Shaping a Minibinder for Phosphoenolpyruvate–Glycerone Phosphotransferase

The target is a phosphoenolpyruvate–glycerone phosphotransferase from the Terrabacteria group of bacteria, and the chain used here may be a single domain of it. Its binding site combines nonpolar helical residues, including methionine, valine and isoleucine, with polar and charged ones on the same helices and the adjoining loops.

Target sequence: MTVSLVIVSHSERLAHGVAELAGQMAQGEVTIAVAGGSADGSLGTSIDKVMDALQQANSPDGTLVLLDLGSAVMTTEMAIEALAPEQAERIKISSAPLVEGAVIAAVEASTGSNLDEVAQAAEGAVMVPKVRDKESE

The binder has 82 residues and three helices, and initially meets the site with the second and third.

Starting sequence: NDEEFIKKLEMMLGILKKLEEILDKSDLSKEEKNELYEELKEIFRELKDIERKADDDNEKINKMIREVKVMIYQLTFQVNLQ

The predicted pose of the binder on its target:
């Protein structure tokens, strides 16, 4: 078992796209569940979808939740409060950028890192540049 | 001790640079890429061992650890998405 990931997004398509990319980064060795969109599939969040994803991704090693926007935090917290306390204690909500954080979290989890290490690595994604300035020296 | 950690980190950086060259120059099969992925995971486990044992306030070691991590993430991306 490894740390699992849950992708929460206001967009169902975005959540699936991030999960596809992060899943490929870990070669399918990490459990990743998604909660995207409102109950009817429109843009928004759904407490029920987040609860389902958290149950689907339940792991004794814990779960890291990644969000597209801070407005998903309340929905996620409400979903976590509805779970059994033992599971809720093993869930962290990440402030990492969604895509970069999910990718790095998946790599970390695939190597057997614990929840705190996975969470810290995901948040460190802000330090990894996507665009290199042309070196003048 | 810190000197031993620095030497191990320099060796890791050297190995990762050679792997990067291999990935840039070669059309590797999926099986060859899977073998490189397993090798990257082994290097990462060794890096975490150094990180747990090393002095947290040694700036040179901390910087080298970050450089190794960034290379591992970037190479893993290339291996698993290309």
């Amino acid at each position: 078992m490894t740390v699992s990931l849950v992708i929460v997004s206001h967009s169902e398509r975005l959540a699936h796209g991030v999960a596809e990319l992060a899943g490929q980064m870990a070669q399918g060795e990490v459990t990743i569940a998604v909660a995207g969109g409102s109950a009817d599939g429109s843009l928004g969040t759904s407490i029920d979808k987040v609860m389902d994803a958290l149950q689907q991704a339940n792991s004794p090693d814990g779960t890291l939740v990644l969000l597209d926007l801070g407005s998903a935090v309340m929905t996620t917290e409400m979903a976590i409060e509805a779970l059994a306390p033992e599971q809720a204690e093993r869930i962290k909500i990440s402030s990492a950028p969604l895509v970069e954080g999910a990718v790095i979290a998946a790599v970390e989890a695939s190597t057997g890192s614990n929840l705190d290490e996975v969470a810290q690595a995901a948040e460190g994604a802000v330090m990894v540049p996507k665009v290199r300035d042309k070196e003048s020296e | 001790n810190d000197e031993e950690f620095i030497k191990k980190l320099e060796m890791m950086l050297g190995i990762l640079k050679k792997l990067e060259e291999i990935l840039d120059k070669s059309d590797l099969s999926k099986e060859e890429k899977n073998e490189l992925y397993e090798e990257l995971k082994e290097i990462f486990r060794e890096l975490k061992d150094i990180e747990r044992k090393a002095d947290d306030d040694n700036e040179k070691i901390n910087k080298m650890i970050r450089e190794v991590k960034v290379m591992i993430y970037q190479l893993t991306f290339q291996v698993n998405l290309q």

Every structure and every verdict on binding below comes from computation, not measurement. Each round alters the best design so far and is judged against it.

Round 1 changes phenylalanine 44 to valine in the binder's second helix, where the ring rests against target Val107, Glu108 and Thr111. With valine installed, the binder is predicted to prove far inferior. No reliable bound arrangement emerges. Valine is short and branches close to the backbone, so it probably cannot reach across this gap. Phe44 stays.

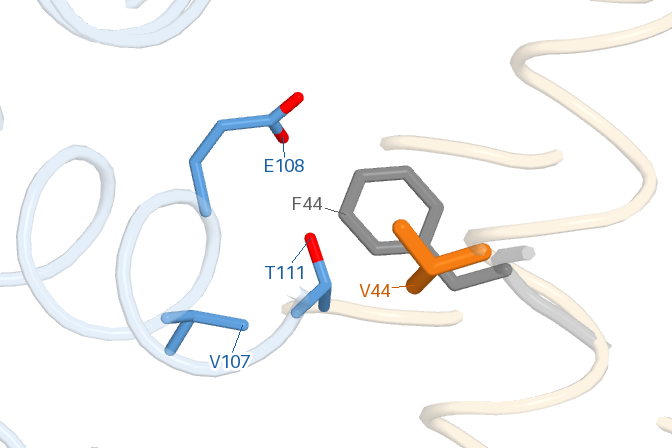
Phenylalanine 44 to valine beside target Val107, Glu108 and Thr111, with the old side chain gray, the new one orange and target residues blue. The close-ups each come from a single predicted structure, whose polar contacts are dashed; the text follows the consensus of the predictions, so the two can differ.

Round 2 changes phenylalanine 77 to tyrosine in the third helix, where the ring lies on target Met25. For this substitution, predicted binding is steady. Tyrosine keeps the same contact, and its hydroxyl apparently adds nothing useful. Phe77 is retained.

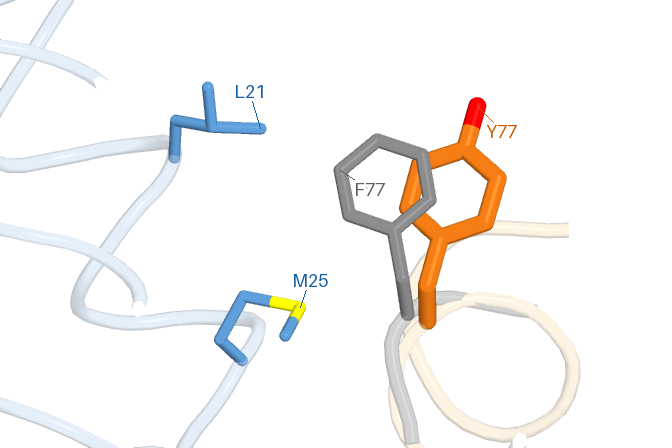
Phenylalanine 77 to tyrosine, with target Leu21 and Met25.

Round 3 changes lysine 48 to arginine in the second helix. The lysine hydrogen-bonds to target Thr111 and Ser113. Here the substitution raises predicted binding. Arginine both bonds to Ser113 and lies against it, while binder Lys69 gains a salt bridge with target Glu108 and binder Tyr37 loses its bond to target Ser110. The broad, flat guanidinium group may fit this polar helix end better than lysine's small amino group. Arg48 is carried forward.

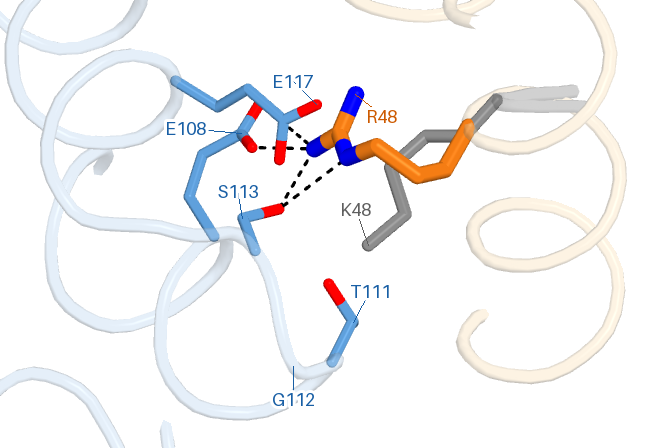
Lysine 48 to arginine among target Glu108, Thr111, Gly112, Ser113 and Glu117.

Round 4 changes asparagine 34 to serine, tyrosine 37 to asparagine, lysine 69 to asparagine and threonine 76 to phenylalanine. On the target, Asn34 bonds to Gln27, Tyr37 leans on that same residue, Lys69 pairs with Glu108, and Thr76 touches Met25. Applied together, these yield a looser binder in the prediction. Phe76 reaches target Val107 as well as Met25, and Asn37 still touches Gln27, but positions 34 and 69 disengage and binder Asn80 loses hydrogen bonds. The lost polar links may outweigh the added packing. None of the substitutions is kept.

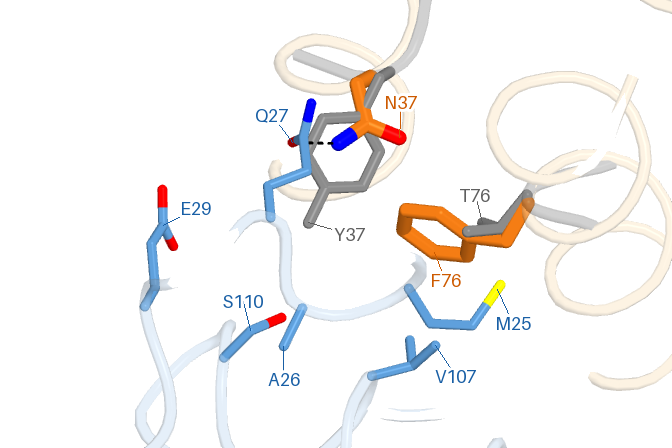
Tyrosine 37 to asparagine and threonine 76 to phenylalanine, with target Met25, Gln27, Val107 and nearby residues.

Round 5 changes glutamate 20 to arginine in the first helix and asparagine 80 to glutamine in the third. Glu20 grazes target Arg132, while Asn80 hydrogen-bonds to target Gln24, Gln27 and the backbone of Met25. With both installed, the binder is expected to prove superior. Gln80 bonds to the backbone of Gln24 and rests on Met25, whose backbone now bonds to binder Tyr37. Arg20 places a positive charge near the positive Arg132, so the rearrangement around Gln80 is the more plausible benefit, though the effects cannot be separated. Both are carried forward.

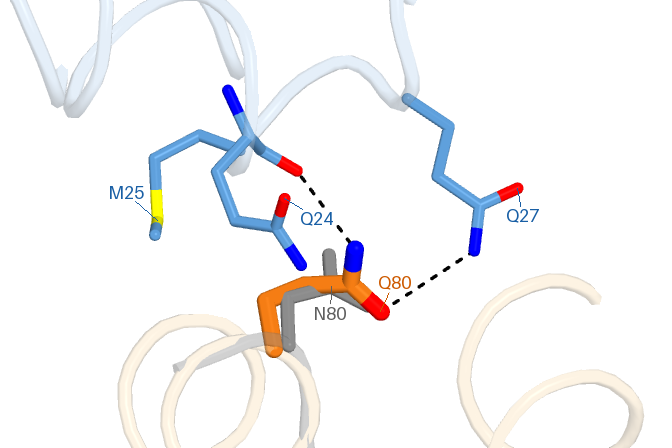
Asparagine 80 to glutamine beside target Gln24, Met25 and Gln27.

Round 6 changes lysine 17 to arginine in the first helix, where the lysine only brushes target Glu137. For this substitution, computed binding holds steady. Arginine finds no lasting partner, suggesting that the position lies too far out to matter much. Lys17 stays.

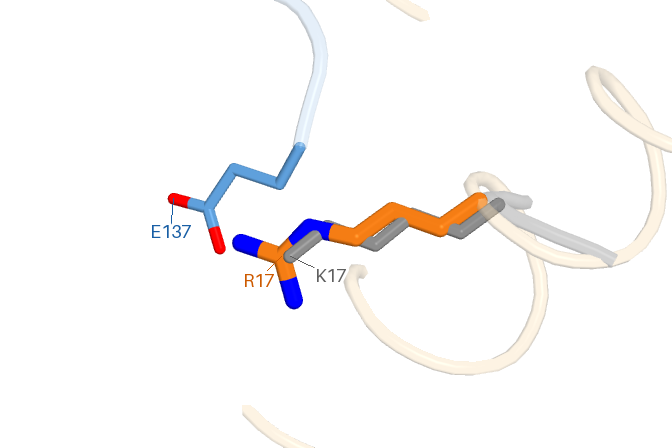
Lysine 17 to arginine near target Glu137.

Round 7 changes lysine 17 to glutamate, arginine 48 to lysine, aspartate 49 to glutamate and glutamine 80 to asparagine. Lys17 is peripheral and Asp49 has no regular partner, whereas Arg48 lies along target Thr111, Gly112 and Ser113, and Gln80 engages target Gln24 and Met25. Here the combination sharply lowers predicted binding. Neither glutamate holds on to the target. Lys48 and Asn80 still hydrogen-bond, and the lysine even pairs with target Glu108, but its packing is slighter and binder Tyr37 leaves the Met25 backbone. Undoing substitutions from rounds 3 and 5 is a likely cause, although the added negative charge could contribute. The set is dropped.

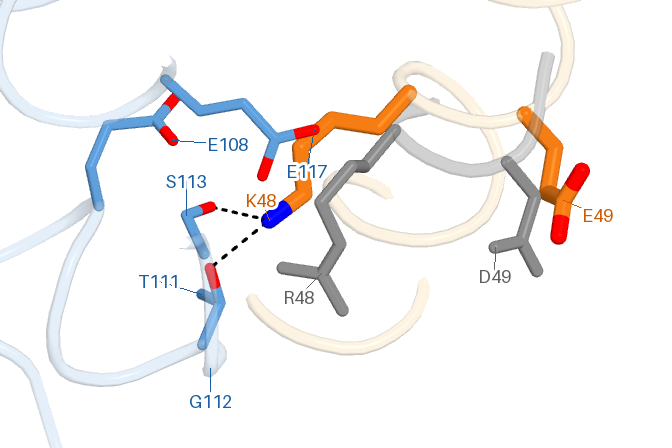
Arginine 48 to lysine and aspartate 49 to glutamate, with target Glu108, Thr111, Ser113 and Glu117.

Round 8 changes tyrosine 73 to leucine in the third helix. The tyrosine covers target Ile104 and Val107 and hydrogen-bonds to Glu108. Leucine, placed here, yields a much looser binder by prediction, and the complex can no longer be modelled with confidence. Tyrosine probably suits this spot because its ring covers nonpolar surface while its hydroxyl reaches a carboxylate, a combination leucine cannot offer. Tyr73 stays.

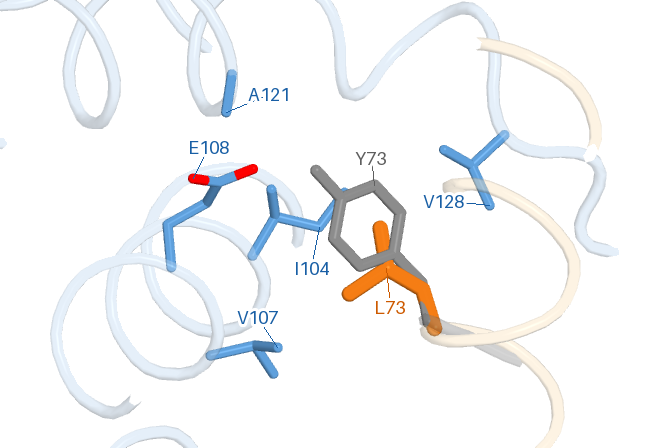
Tyrosine 73 to leucine, overlaid on the earlier design's pose, with target Ile104, Val107 and Glu108.

Round 9 changes aspartate 56 to proline in a binder loop that has no regular contact with the target. With proline installed, the binder is predicted to prove equivalent. Proline makes no contact either, and the loop apparently accommodates its rigid ring. Asp56 is retained.

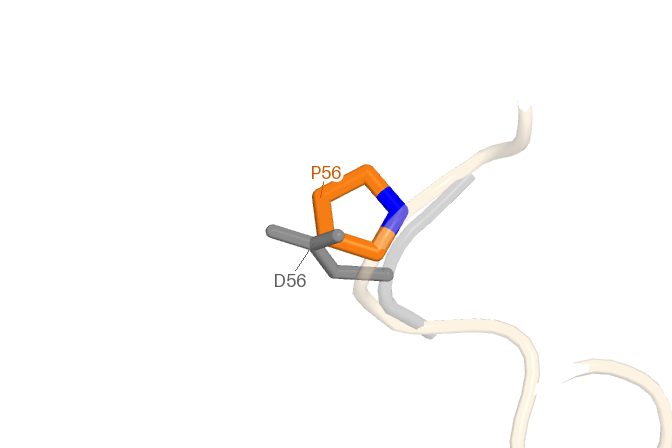
Aspartate 56 to proline, with no target residue near enough to be drawn.

Round 10 changes phenylalanine 44 to leucine, at a point where the ring sits against target Glu108 and Thr111. For this substitution, predicted binding is higher. Leucine rests on Glu108, and other binder residues settle in: Tyr37 against target Met25, Arg45 against Thr111, and Arg48 against Glu117. Taken with round 1, this suggests a preferred size and shape. Leucine reaches farther than valine, yet may let the helix seat more closely than phenylalanine does. Leu44 is carried forward.

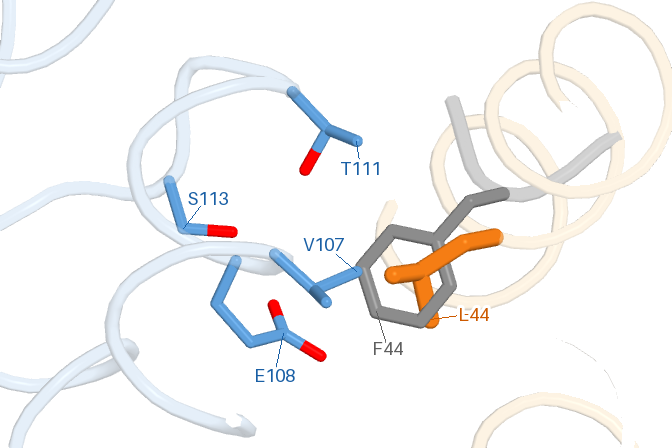
Phenylalanine 44 to leucine, with target Val107, Glu108, Thr111 and Ser113.

Round 11 changes asparagine 34 to lysine, tyrosine 37 to phenylalanine, arginine 45 to valine and arginine 48 to leucine, all in the second helix. Asn34 grazes target Gln27, Tyr37 and Arg45 bond to the backbones of target Met25 and Thr111 respectively, and Arg48 now pairs with target Glu108. Here the substitutions greatly lower predicted binding. Phe37 and Val45 still pack against the target but cannot form those bonds, Leu48 hardly reaches it, and Lys34 has no partner. Binder Gln80 also loses its bonds to target Gln24. Nonpolar side chains seem a poor match for these polar groups, though no single substitution can be blamed. All are discarded.

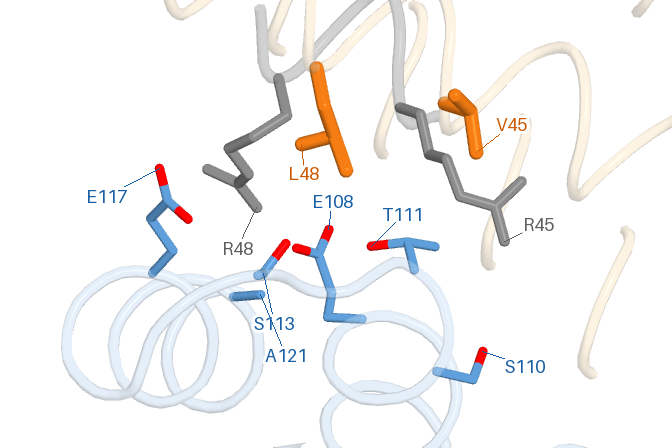
Arginine 48 to leucine and arginine 45 to valine, with target Glu108, Thr111, Ser113 and Glu117.

Round 12 changes arginine 45 and arginine 48 to glutamine. The first holds target Thr111, and the second spans target Glu108 and Glu117. The pair yields a looser binder in the computation. Gln45 preserves the backbone bond, and Gln48 bonds to Glu108, Thr111 and Ser113, but the salt bridge is gone. Hydrogen bonding alone apparently does not replace arginine's charge and reach beside this acidic surface. Both arginines stay.

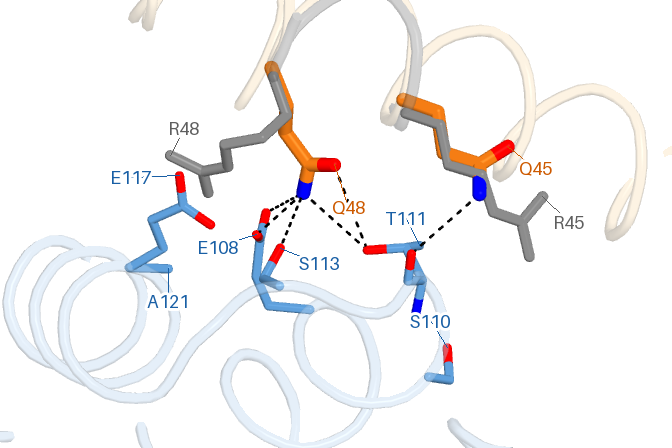
Arginines 45 and 48 to glutamine, with target Glu108, Thr111, Ser113 and Glu117.

Round 13 changes tyrosine 37 to arginine, glutamate 38 to leucine, glutamate 51 to alanine and methionine 64 to leucine. Tyr37 bonds to the target's Met25 backbone and lies against Met25 and Gln27. Glu38 and Glu51 skim target Gln27 and Gln120 respectively, and Met64 has no regular contact. With these installed, the binder is expected to prove far inferior. Arg37 touches Met25 without the hydrogen bond, the other new residues contribute little contact, and binder Arg48, Tyr73 and Gln74 each lose some packing. Replacing the tyrosine is the leading suspect, but it is not tested alone. Nothing is kept.

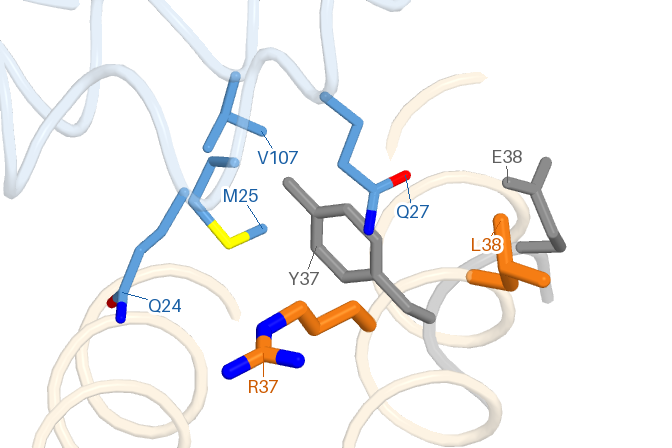
Tyrosine 37 to arginine and glutamate 38 to leucine, with target Gln24, Met25, Gln27 and Val107.

Round 14 changes asparagine 34 to glutamine, where the shorter amide just reaches target Gln27. For this substitution, predicted binding is steady. Glutamine hydrogen-bonds to Gln27, while binder Tyr37 loses its packing on target Met25. The two may cancel, or a bond at the rim may be worth little because water competes for it. Asn34 is retained.

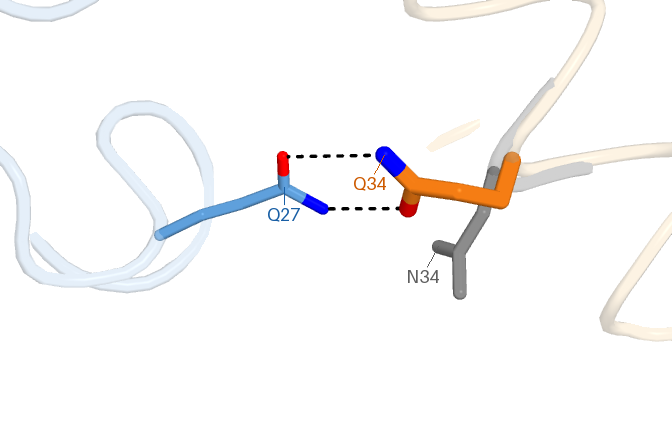
Asparagine 34 to glutamine beside target Gln27.

Round 15 changes arginine 45 to histidine and glutamate 51 to glutamine. Arg45 lies on target Thr111 and bonds to its backbone, while Glu51 only skims target Gln120. Here the pair lowers predicted binding severely, leaving no dependable model of the complex. Histidine's short, rigid ring may be unable to follow the path that flexible arginine and glutamine take to Thr111, although position 51 cannot be ruled out. Both substitutions are dropped.

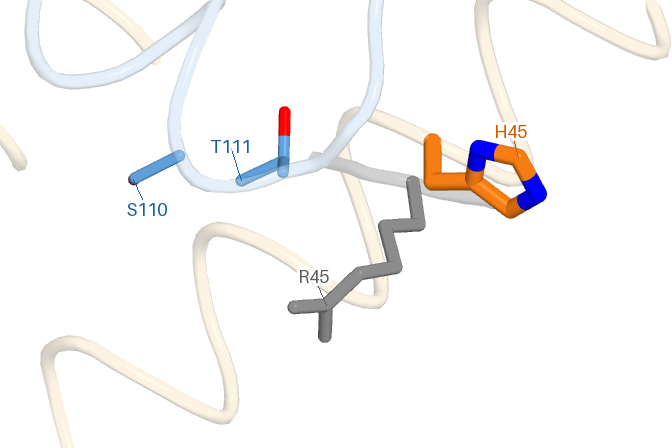
Arginine 45 to histidine, overlaid on the earlier design's pose, with target Ser110 and Thr111.

Round 16 changes leucine 16 to alanine, asparagine 34 to glutamine, valine 70 to isoleucine and threonine 76 to valine. Leu16 has no regular contact, Asn34 grazes target Gln27, Val70 rests on target Val128, and Thr76 brushes target Met25 and Val107. Applied together, these yield a tighter binder by prediction. Ile70 extends to Met127 as well as Val128, and Gln34 bonds to Gln27, while Ala16 stays clear and Val76 remains marginal. Binder Asp24 pairs with target Arg132, but that bridge also appears in rounds 11 and 13, so it is no guarantee of improvement. Since Gln34 alone was neutral, fuller nonpolar coverage by Ile70 is a plausible but unproven explanation. All four are carried forward.

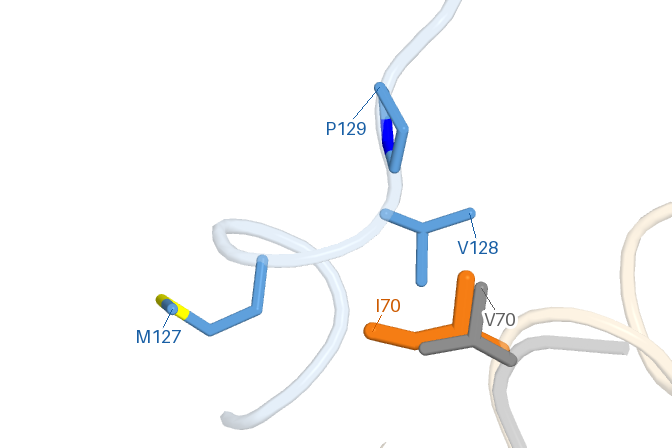
Valine 70 to isoleucine, with target Met127, Val128 and Pro129.

Round 17 changes tyrosine 37 to asparagine and tyrosine 73 to phenylalanine. Tyr37 bonds to the target's Met25 backbone and leans on Gln27, while Tyr73 covers target Ile104 and Val107 and bonds to Glu108. With both installed, the binder is predicted to prove far inferior. Asn37 merely touches Met25, Phe73 keeps only Ile104, and binder Arg45 loses its bond to target Thr111. The hydroxyls may help hold the rings in place, though the shortening at position 37 could also matter. Both tyrosines stay.

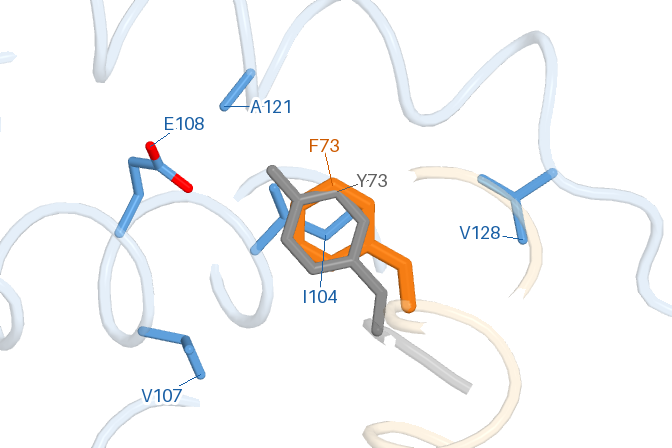
Tyrosine 73 to phenylalanine, with target Ile104, Val107, Glu108, Ala121 and Val128.

The best design overall is that of round 16, which has a confidently modelled interface and is predicted to bind far better than the start. Its new residues are Ala16, Arg20, Gln34, Leu44, Arg48, Ile70, Val76 and Gln80.

Final sequence: NDEEFIKKLEMMLGIAKKLREILDKSDLSKEEKQELYEELKEILRELRDIERKADDDNEKINKMIREVKIMIYQLVFQVQLQ

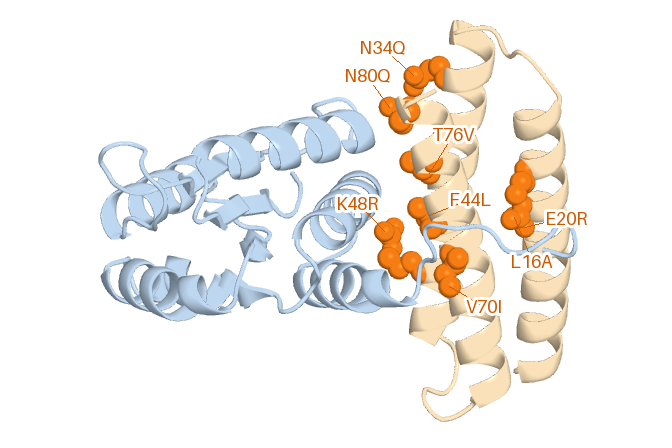
The final complex, with the target pale blue, the binder pale orange and the side chains that differ from the start shown as orange spheres.

For this target, the predictions favor nonpolar packing bordered by long side chains that reach polar groups. On the binder's third helix, they favor tyrosine at 73 to cover target Ile104 and Val107 and bond to Glu108, and an aromatic ring at 77 against target Met25. Isoleucine at 70, over target Met127 and Val128, and glutamine at 80, beside target Gln24, have support only in combination with other substitutions. On the second helix, the clearest preferences are leucine at 44, beside target Thr111, and arginine at 48, among target Thr111, Ser113 and Glu117. Tyrosine at 37 and arginine at 45, which bond to the target backbone, also appear worth keeping.

The predictions disfavor valine at 44, leucine at 73, and combinations that replace the interface tyrosines or remove the charge from 45 and 48. The single substitutions tried at binder positions 17, 34 and 56 leave computed binding about the same, so a substitution outside the interface, or an extra hydrogen bond at its edge, should not be assumed to help.